Scientist: The target is bovine NFATC1 (nuclear factor of activated T-cells, cytoplasmic 1): PSLPALDWQLPSHSGPYELRIEVQPKSHHRAHYETEGSRGAVKASAGGHPSVQLHGYVESEPLTLQLFIGTADDRLLRPHAFYQVHRITGKTVSTASHEAVVCSTKVLEIPLLPENNMRATIDCAGILKLRNSDIELRKGETDIGRKNTRVRLVFRVHIPQPNGRTLSLQVASNPIECSQRSA

The starting binder is an antibody Fv: VH: QVQLQESGPGLVKPSETLSLTCTVSGGSISSYYVHWVRQAPGKGLEWLGVIYYSGSTDYNTPFTSRLTISVDTSKNQFSLKLSSVTAADTAVYYCARGYRTDWSGYFDYWGQGTLVTVSS VL: EIVLTQSPDFQSVTPKEKVTITCRASQSIGSSIHWYQQKPDQSPKLLIKYASQSFSGIPSRFSGSGSGTDFTLTINSLEAEDAATYYCHQSSSLPYTFGQGTKLEIK

Predicted structure:
Amino acid sequence: PSLPALDWQLPSHSGPYELRIEVQPKSHHRAHYETEGSRGAVKASAGGHPSVQLHGYVESEPLTLQLFIGTADDRLLRPHAFYQVHRITGKTVSTASHEAVVCSTKVLEIPLLPENNMRATIDCAGILKLRNSDIELRKGETDIGRKNTRVRLVFRVHIPQPNGRTLSLQVASNPIECSQRSA
Amino acid sequence: QVQLQESGPGLVKPSETLSLTCTVSGGSISSYYVHWVRQAPGKGLEWLGVIYYSGSTDYNTPFTSRLTISVDTSKNQFSLKLSSVTAADTAVYYCARGYRTDWSGYFDYWGQGTLVTVSS
Amino acid sequence: EIVLTQSPDFQSVTPKEKVTITCRASQSIGSSIHWYQQKPDQSPKLLIKYASQSFSGIPSRFSGSGSGTDFTLTINSLEAEDAATYYCHQSSSLPYTFGQGTKLEIK
């Protein structure tokens, strides 16, 4: 139980290591309720899908990249109260992943492989809109979900160190507007 | 020492559901992922899918509508169900181990395999 | 889907000879390729992981090489017990795939 809480602020760079989003997501992604059909995976702003790379890691062991949906408009980055990551599967998805739950927040776990230069293509992630009845508000939050429609993709990696400690890095994407938008 | 053993009926009628169990002994199933691989008589190996410790699955494309892989952690068992079978599904079915913590893509331990024949 | 093509499909070899089996991927897979040996009526057995890393307990006569799209399994001095079918397997992207196999027989 030594890993940082999801609302803990973490750097994207520490020592030789940097976690970087190499390809940013599009600025819009229409999220879906669980009872609707999936809207597919988040797309990249330049086409394709977002990608994330851990720089400076020279070991041979794979690591796990975590992904969750975070706030875009709050002063502090934290898990979004109204949106969760949704795992996408099917023939158009080539990246392995699995879901986990950390303190009521869905997290996708995605491999960072040394043979892929610690770079992952994020073709396995969609965004689910929670219904008001399914929302667990944290202490101090207000229930203004219909106005709180901007999110960020938040990526974390935890790097074991020789001394038994763990070094944790975090990077957040450009904001993504998840509401249906008219011109 | 970890061992995997497949079990299930050796004969299944066309259009019915093939159902197999992979039993793990000598270790905790929370330590690794289980893959299913099959081999038709005289043919090569075909990856069917994987189940992760979280219960999430990935299936090979031809099987996404017919294949279900599941886990019962209380019994140290993984299950495979393949519906609407035909003679083309006759094969030796293997379960195989991948490690949970390192995303290793190789399969270091395999079960002995079990032949399933689809015939009237 | 990544297609792995092995060569040759079949080879009859004399003991103590050097045997080379190739595996070509339809797109780059880095080093995410693994080699298995399957003897008749047995389960596959892992020989080489990640292109060139020998698995524990595997005789030193087995070695692997390559990166990207072209990979090779080498048996430097073939032994009679090496008669088997050999498969390459990629784990770079889903779905995972195997080569069609290379059968070695002893002359």
């Amino acid at each position: 139980p030594s890993l940082p809480a999801l609302d803990w602020q973490l750097p994207s760079h520490s020592g030789p290591y940097e976690l970087r989003i190499e390809v940013q997501p599009k600025s819009h992604h229409r999220a879906h309720y669980e009872t609707e059909g999936s809207r597919g995976a988040v797309k990249a702003s330049a086409g394709g899908h977002p990608s994330v790379q851990l720089h400076g890691y020279v070991e041979s062991e794979p690591l796990t990249l975590q992904l969750f949906i975070g706030t875009a408009d709050d002063r502090l980055l934290r898990p979004h109260a109204f949106y969760q990551v949704h795992r996408i599967t099917g023939k158009t998805v080539s990246t392995a992943s699995h879901e986990a739950v950390v303190c009521s927040t869905k997290v996708l776990e995605i491999p960072l492989l040394p043979e892929n230069n610690m770079r992952a293509t994020i073709d396995c992630a969609g965004i689910l809109k929670l219904r008001n009845s399914d929302i667990e508000l944290r202490k101090g939050e207000t229930d203004i979900g219909r106005k709180n429609t901007r999110v960020r993709l938040v990526f974390r990696v935890h790097i074991p160190q020789p001394n038994g400690r763990t070094l944790s890095l975090q990077v957040a994407s450009n904001p993504i507007e998840c509401s249906q938008r008219s011109a | 020492q970890v061992q995997l053993q497949e079990s299930g009926p050796g004969l299944v009628k066309p259009s019915e559901t093939l159902s197999l169990t992979c039993t793990v002994s000598g270790g905790s199933i929370s330590s690794y992922y289980v893959h299913w691989v099959r081999q038709a008589p005289g043919k090569g190996l075909e990856w069917l899918g994987v189940i992760y410790y979280s219960g999430s699955t990935d299936y090979n494309t031809p099987f996404t509508s017919r294949l279900t892989i599941s886990v019962d952690t209380s019994k140290n068992q993984f299950s495979l169900k393949l519906s609407s079978v035909t003679a083309a599904d006759t094969a030796v079915y293997y379960c195989a181990r991948g490690y949970r913590t390192d995303w290793s893509g190789y399969f270091d331990y395999w079960g002995q395999g079990t032949l399933v024949t689809v015939s009237s | 889907e990544i297609v792995l093509t092995q060569s040759p499909d079949f080879q009859s070899v004399t003991p103590k000879e050097k045997v080379t089996i190739t595996c070509r991927a339809s797109q780059s897979i880095g080093s995410s390729i693994h080699w298995y040996q399957q003897k008749p009526d047995q389960s596959p057995k892992l020989l080489i992981k990640y292109a060139s890393q020998s698995f524990s307990g595997i005789p030193s006569r087995f070695s692997g090489s390559g990166s990207g799209t072209d990979f090779t399994l080498t048996i430097n001095s073939l032994e009679a017990e090496d008669a088997a079918t050999y498969y390459c397997h990629q784990s770079s992207s889903l779905p995972y795939t195997f080569g069609q196999g290379t059968k070695l027989e002893i002359k």

Which part of the target matters here?

Colleague: A patch of strands and loops, taking in target Ser60 to Thr64, Arg87, Lys91, Val93 to Glu99 and much of Glu109 to Asn116. HC and LC mark the binder's heavy and light chains, each numbered sequentially. All structures and binding outcomes here are computed, not measured.

Scientist: What does HC T101Y/D102P, in CDR-H3, do?

Colleague: The starting design has no reliable pose, so the old residues have no contacts to describe. The variant ranks just as poorly. An added aromatic ring and a stiffer backbone leave its placement uncertain.

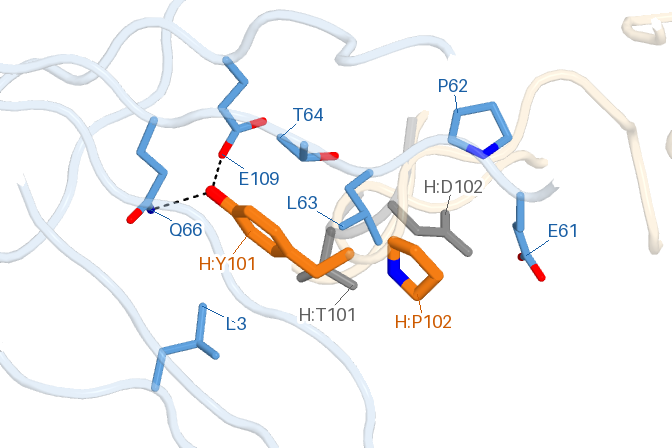
HC T101Y/D102P near target Glu61, Pro62 and Thr64, with the old binder overlaid on the new pose, old side chains gray, new ones orange and target residues blue. Only one of the repeated predictions is pictured each time, with dashes for its possible hydrogen bonds; the text goes by what most predictions agree on, which may be fewer bonds.

Scientist: And the smaller substitution HC T101S?

Colleague: HC Thr101 has no assignable partner, and removing its methyl group leaves predicted affinity about the same. The pose stays unresolved.

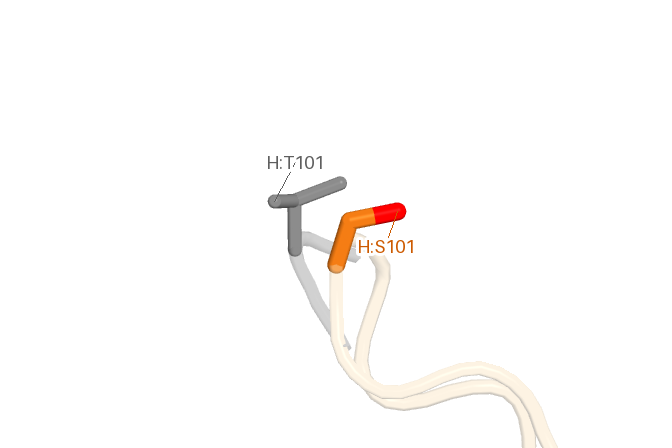
HC T101S, with no target residue near enough to draw.

Scientist: What about HC Y53W/T101Y?

Colleague: This enlarges a residue in each of CDR-H2 and CDR-H3, neither with known contacts. It ranks as low as the start, again without a dependable pose.

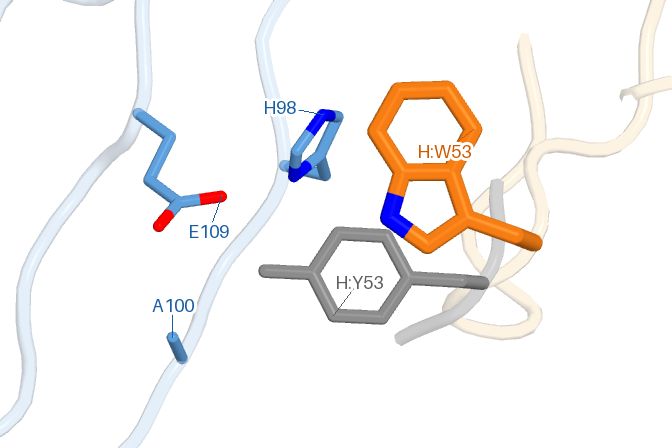
HC Y53W beside target His98, Ala100 and Glu109.

Scientist: Suppose the tryptophan goes elsewhere, as in HC V50W/T101Y?

Colleague: HC Val50, in CDR-H2, cannot be placed against the target either. The modelled interaction is no stronger, and no trustworthy contacts emerge.

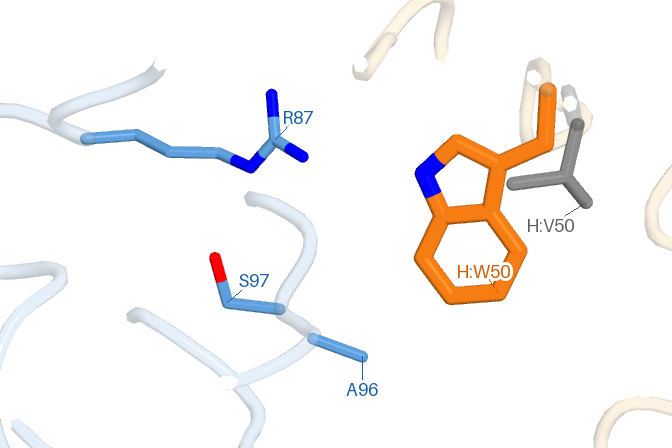
HC V50W with target Arg87, Ala96 and Ser97.

Scientist: How does HC G98V/T101Y fare?

Colleague: Here a flexible CDR-H3 glycine, its contacts unknown, gains a branched side chain. The ranking is equally poor. None of these pairings with HC Tyr101 settles the pose, and the start remains the running best.

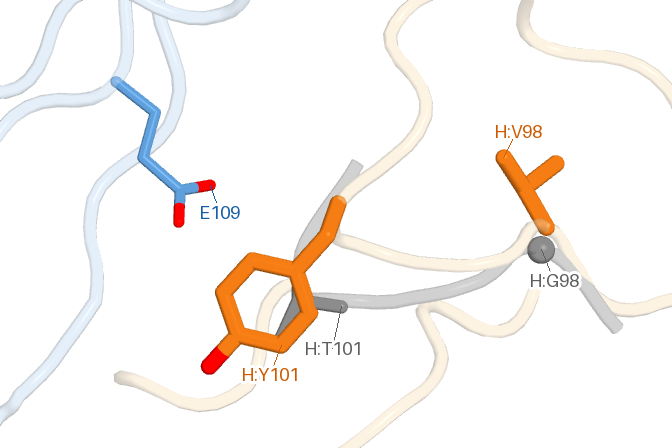
HC G98V/T101Y near target Glu109, with the old binder overlaid on the new pose.

Scientist: What happens with HC S54T and LC S93N?

Colleague: These serines, in CDR-H2 and CDR-L3, have no defined partners beforehand. The design ranks far better and becomes the running best. A clear pose appears: HC Thr54 rests against target His98 and Glu99 and hydrogen-bonds to the latter's backbone, while LC Asn93 meets target Ser94. Small polar groups may suit this exposed stretch, but the trial cannot separate the two substitutions.

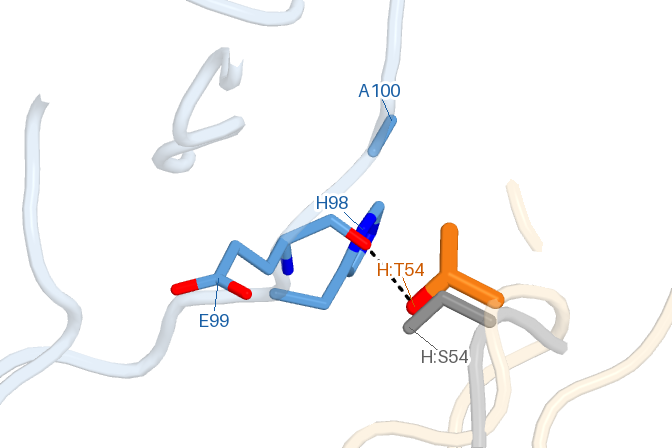
HC S54T beside target His98, Glu99 and Ala100.

Scientist: Building on that, what about HC S104R with LC Y96W?

Colleague: HC Ser104, in CDR-H3, has no lasting contact, and LC Tyr96, in CDR-L3, only grazes target Ala96. Predicted affinity decreases, so neither is kept. HC Arg104 reaches the target's Ser60 backbone and Pro62 and forms a salt bridge with Glu61, but LC Trp96 finds no steady partner. Hydrogen bonds from HC Tyr33 to target His98 and from HC Thr54 to target Glu99 disappear, which may outweigh the gains.

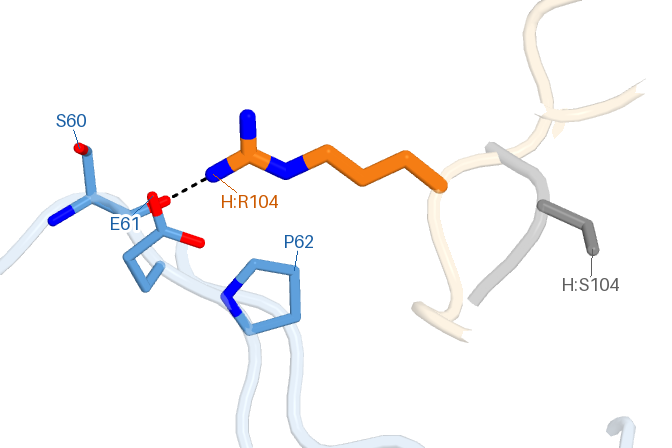
HC S104R with target Ser60, Glu61 and Pro62.

Scientist: And HC S56D/S104R?

Colleague: HC Ser56, in CDR-H2, lies against target Arg87 and His98 and hydrogen-bonds to the Glu99 backbone, while HC Ser104 is free. The pair is predicted to diminish binding sharply and is dropped. No reliable pose survives, so contacts cannot explain the loss.

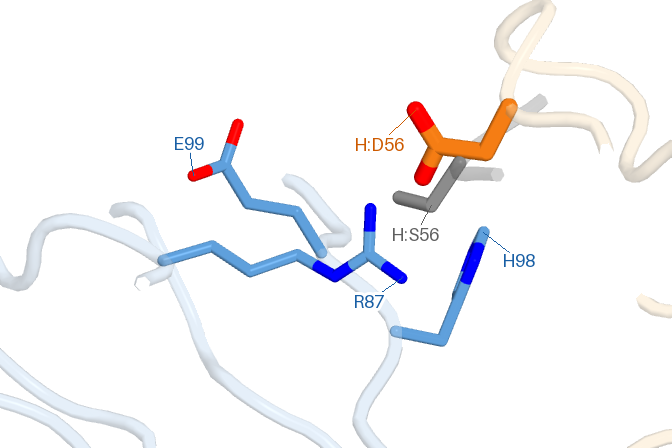
HC S56D near target Arg87, His98 and Glu99.

Scientist: What comes of HC T54S/S104R with LC S91Y?

Colleague: HC Thr54 touches target His98 and Glu99, whereas HC Ser104 and LC Ser91, in CDR-L3, hold nothing steadily. The modelled interaction gets stronger, and all three enter the running best. The restored HC Ser54 hydrogen-bonds to target His98. HC Arg104 again meets target Ser60 and Pro62, but its salt bridge now goes to Glu115. LC Tyr91 lies against target Leu113 and hydrogen-bonds to that same glutamate, which loses its bond to LC Ser32. Converging on one acidic residue may be why the arginine fits this combination, though no substitution is isolated.

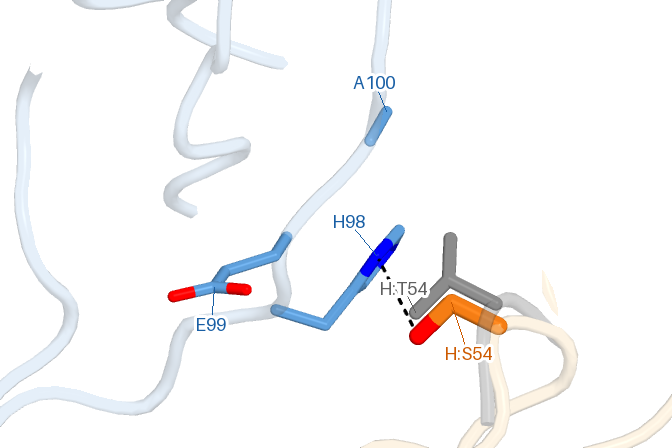
HC T54S beside target His98, Glu99 and Ala100.

Scientist: What does HC S56D do alone on this background?

Colleague: The serine still touches target Arg87 and His98 and bonds to the Glu99 backbone. Predicted affinity increases, and the substitution is carried forward. HC Asp56 keeps the same contacts, so they do not explain the gain. A negative charge near target Arg87 plausibly helps, although no salt bridge appears. Since this aspartate is also in the earlier pair that loses the pose, its benefit seems to depend on HC Ser54, LC Tyr91 or both.

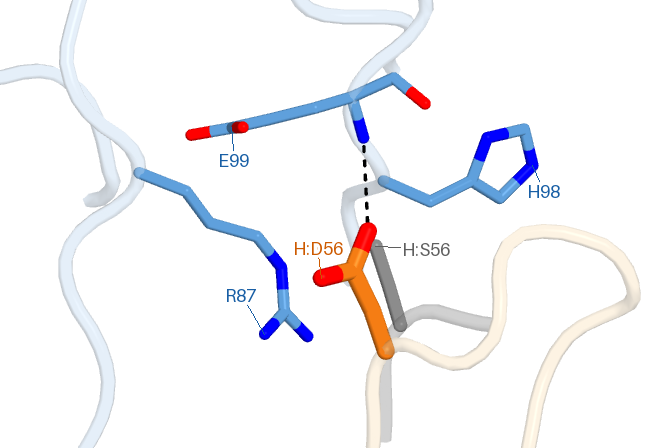
HC S56D with target Arg87, His98 and Glu99.

Scientist: How about HC Y99G with LC S32N?

Colleague: HC Tyr99, in CDR-H3, has no persistent target contact, and LC Ser32, in CDR-L1, hydrogen-bonds to target Asn116. This ranks worse and is set aside. LC Asn32 bonds to target Glu115 instead. HC Arg104 leaves target Ser60 and Pro62 and pairs with Glu61, which also lies close to the like-charged HC Asp102. The glycine touches nothing steadily, but may loosen the loop.

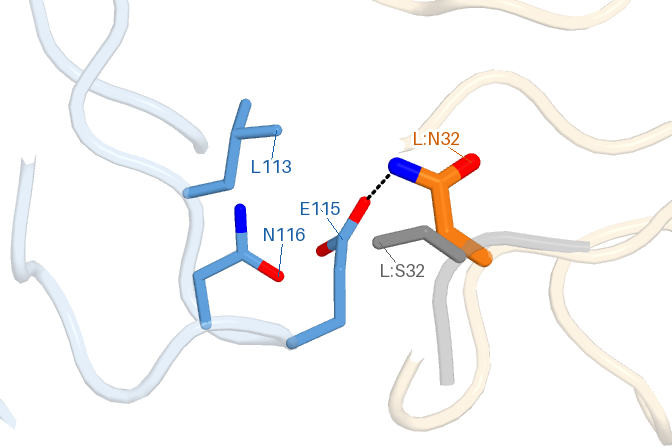
LC S32N near target Leu113, Glu115 and Asn116.

Scientist: And HC T101S, now that there is a pose?

Colleague: HC Thr101 makes no consistent contact. The modelled interaction is essentially unchanged, so the threonine stays. The serine brushes target Pro62, while HC Tyr33 and Trp103 gain packing against target His98 and Ser97, respectively, apparently to little effect.

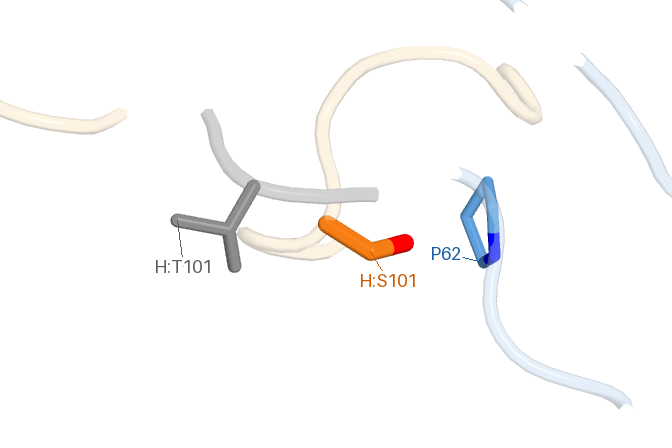
HC T101S beside target Pro62.

Scientist: What about HC D102S with LC S91's replacement changed too, in LC Y91N/N93L?

Colleague: HC Asp102 only skims target Pro62, LC Tyr91 engages target Leu113 and Glu115, and LC Asn93 rests on target Ser94. Predicted affinity decreases steeply, and the running best stands. HC Ser102 hydrogen-bonds to target Glu61 and the Pro62 backbone, but neither new LC residue holds the target. The pose shifts, breaking the bonds from HC Tyr33 to target His98 and from HC Tyr53 to target Glu109. Losing the light chain's footholds is a likely contributor.

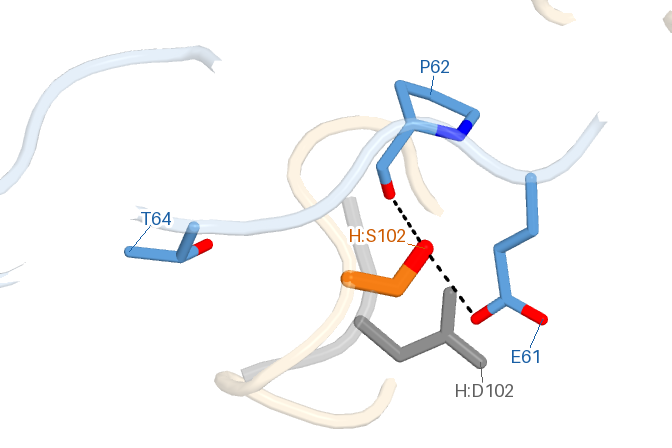
HC D102S near target Glu61, Pro62 and Thr64, with the old binder overlaid on the new pose.

Scientist: What does LC S32N/S92Y give?

Colleague: LC Ser32 bonds to target Asn116, and LC Ser92, in CDR-L3, lightly touches target Ser94 and Asn116. The modelled interaction gets much weaker, so both serines stay. LC Asn32 bonds to target Glu115 and LC Tyr92 to target Asn116, yet target His98 loses its hydrogen bond to HC Tyr33 and its packing with HC Asp56. HC Asp102 again nears target Glu61. The larger side chains may nudge the heavy chain out of register.

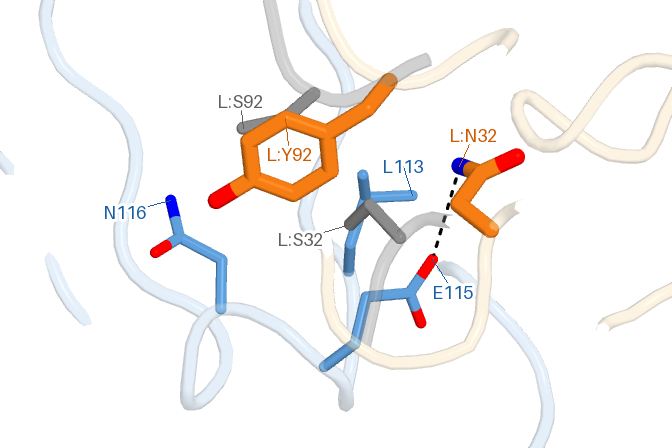
LC S32N/S92Y with target Leu113, Glu115 and Asn116.

Scientist: And LC S32N/Q53K/Y96W?

Colleague: LC Ser32 has its bond to target Asn116, LC Gln53 in CDR-L2 has no regular partner, and LC Tyr96 just reaches target Ala96. The variant ranks far worse and is discarded. Its pose is too uncertain to show why, though every other trial containing LC S32N or Y96W also loses ground.

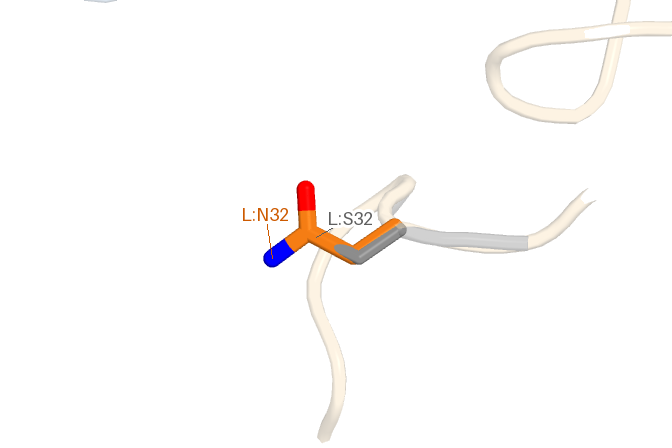
LC S32N, with the old binder overlaid on the new pose and no target residue near enough to draw.

Scientist: Which design comes out best overall?

Colleague: The one carrying HC S56D/S104R and LC S91Y/S93N, which ranks far better than the start and has a confidently predicted interface: VH: QVQLQESGPGLVKPSETLSLTCTVSGGSISSYYVHWVRQAPGKGLEWLGVIYYSGDTDYNTPFTSRLTISVDTSKNQFSLKLSSVTAADTAVYYCARGYRTDWRGYFDYWGQGTLVTVSS VL: EIVLTQSPDFQSVTPKEKVTITCRASQSIGSSIHWYQQKPDQSPKLLIKYASQSFSGIPSRFSGSGSGTDFTLTINSLEAEDAATYYCHQYSNLPYTFGQGTKLEIK

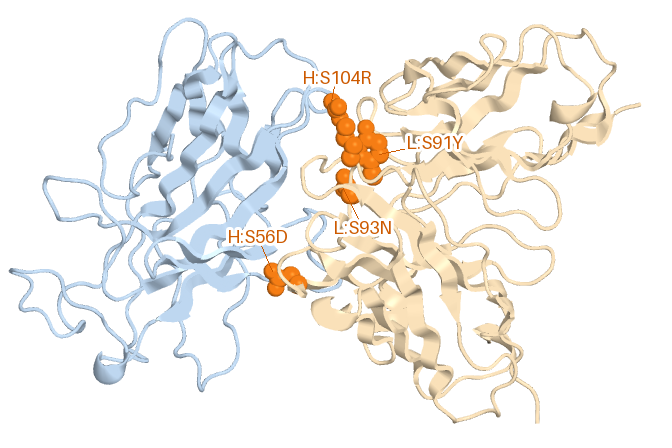
The whole complex, with the target pale blue, the binder pale orange and the side chains of HC S56D/S104R and LC S91Y/S93N as orange spheres.

Scientist: So what does this target want from a binder?

Colleague: The predictions favor aromatic and small polar side chains around target His98, supplied by HC Tyr33, Tyr52, Tyr53, Ser54 and Trp103. That tryptophan also spans target Ala96 and Glu109 to Pro111 and bonds to Thr64, though no trial varies it. Acidic residues suit target Arg87, with HC Asp58 forming a salt bridge and HC Asp56 alongside.

Target Glu115 takes a positive charge from HC Arg104 and a hydrogen bond from LC Tyr91, which also covers target Leu113. A small LC Ser32 serves target Asn116, while the polar LC Asn93 and the LC Leu94 backbone hold target Ser94.

The predictions disfavor combinations that enlarge LC Ser32, Ser92 or Tyr96, strip the ring from LC Tyr91 or HC Tyr99, or bring HC Asp102 toward target Glu61. New contacts do not compensate in any trial that loses the bond between HC Tyr33 and target His98. Even HC Asp56 and Arg104 are favored only in designs that also carry HC Ser54 and LC Tyr91.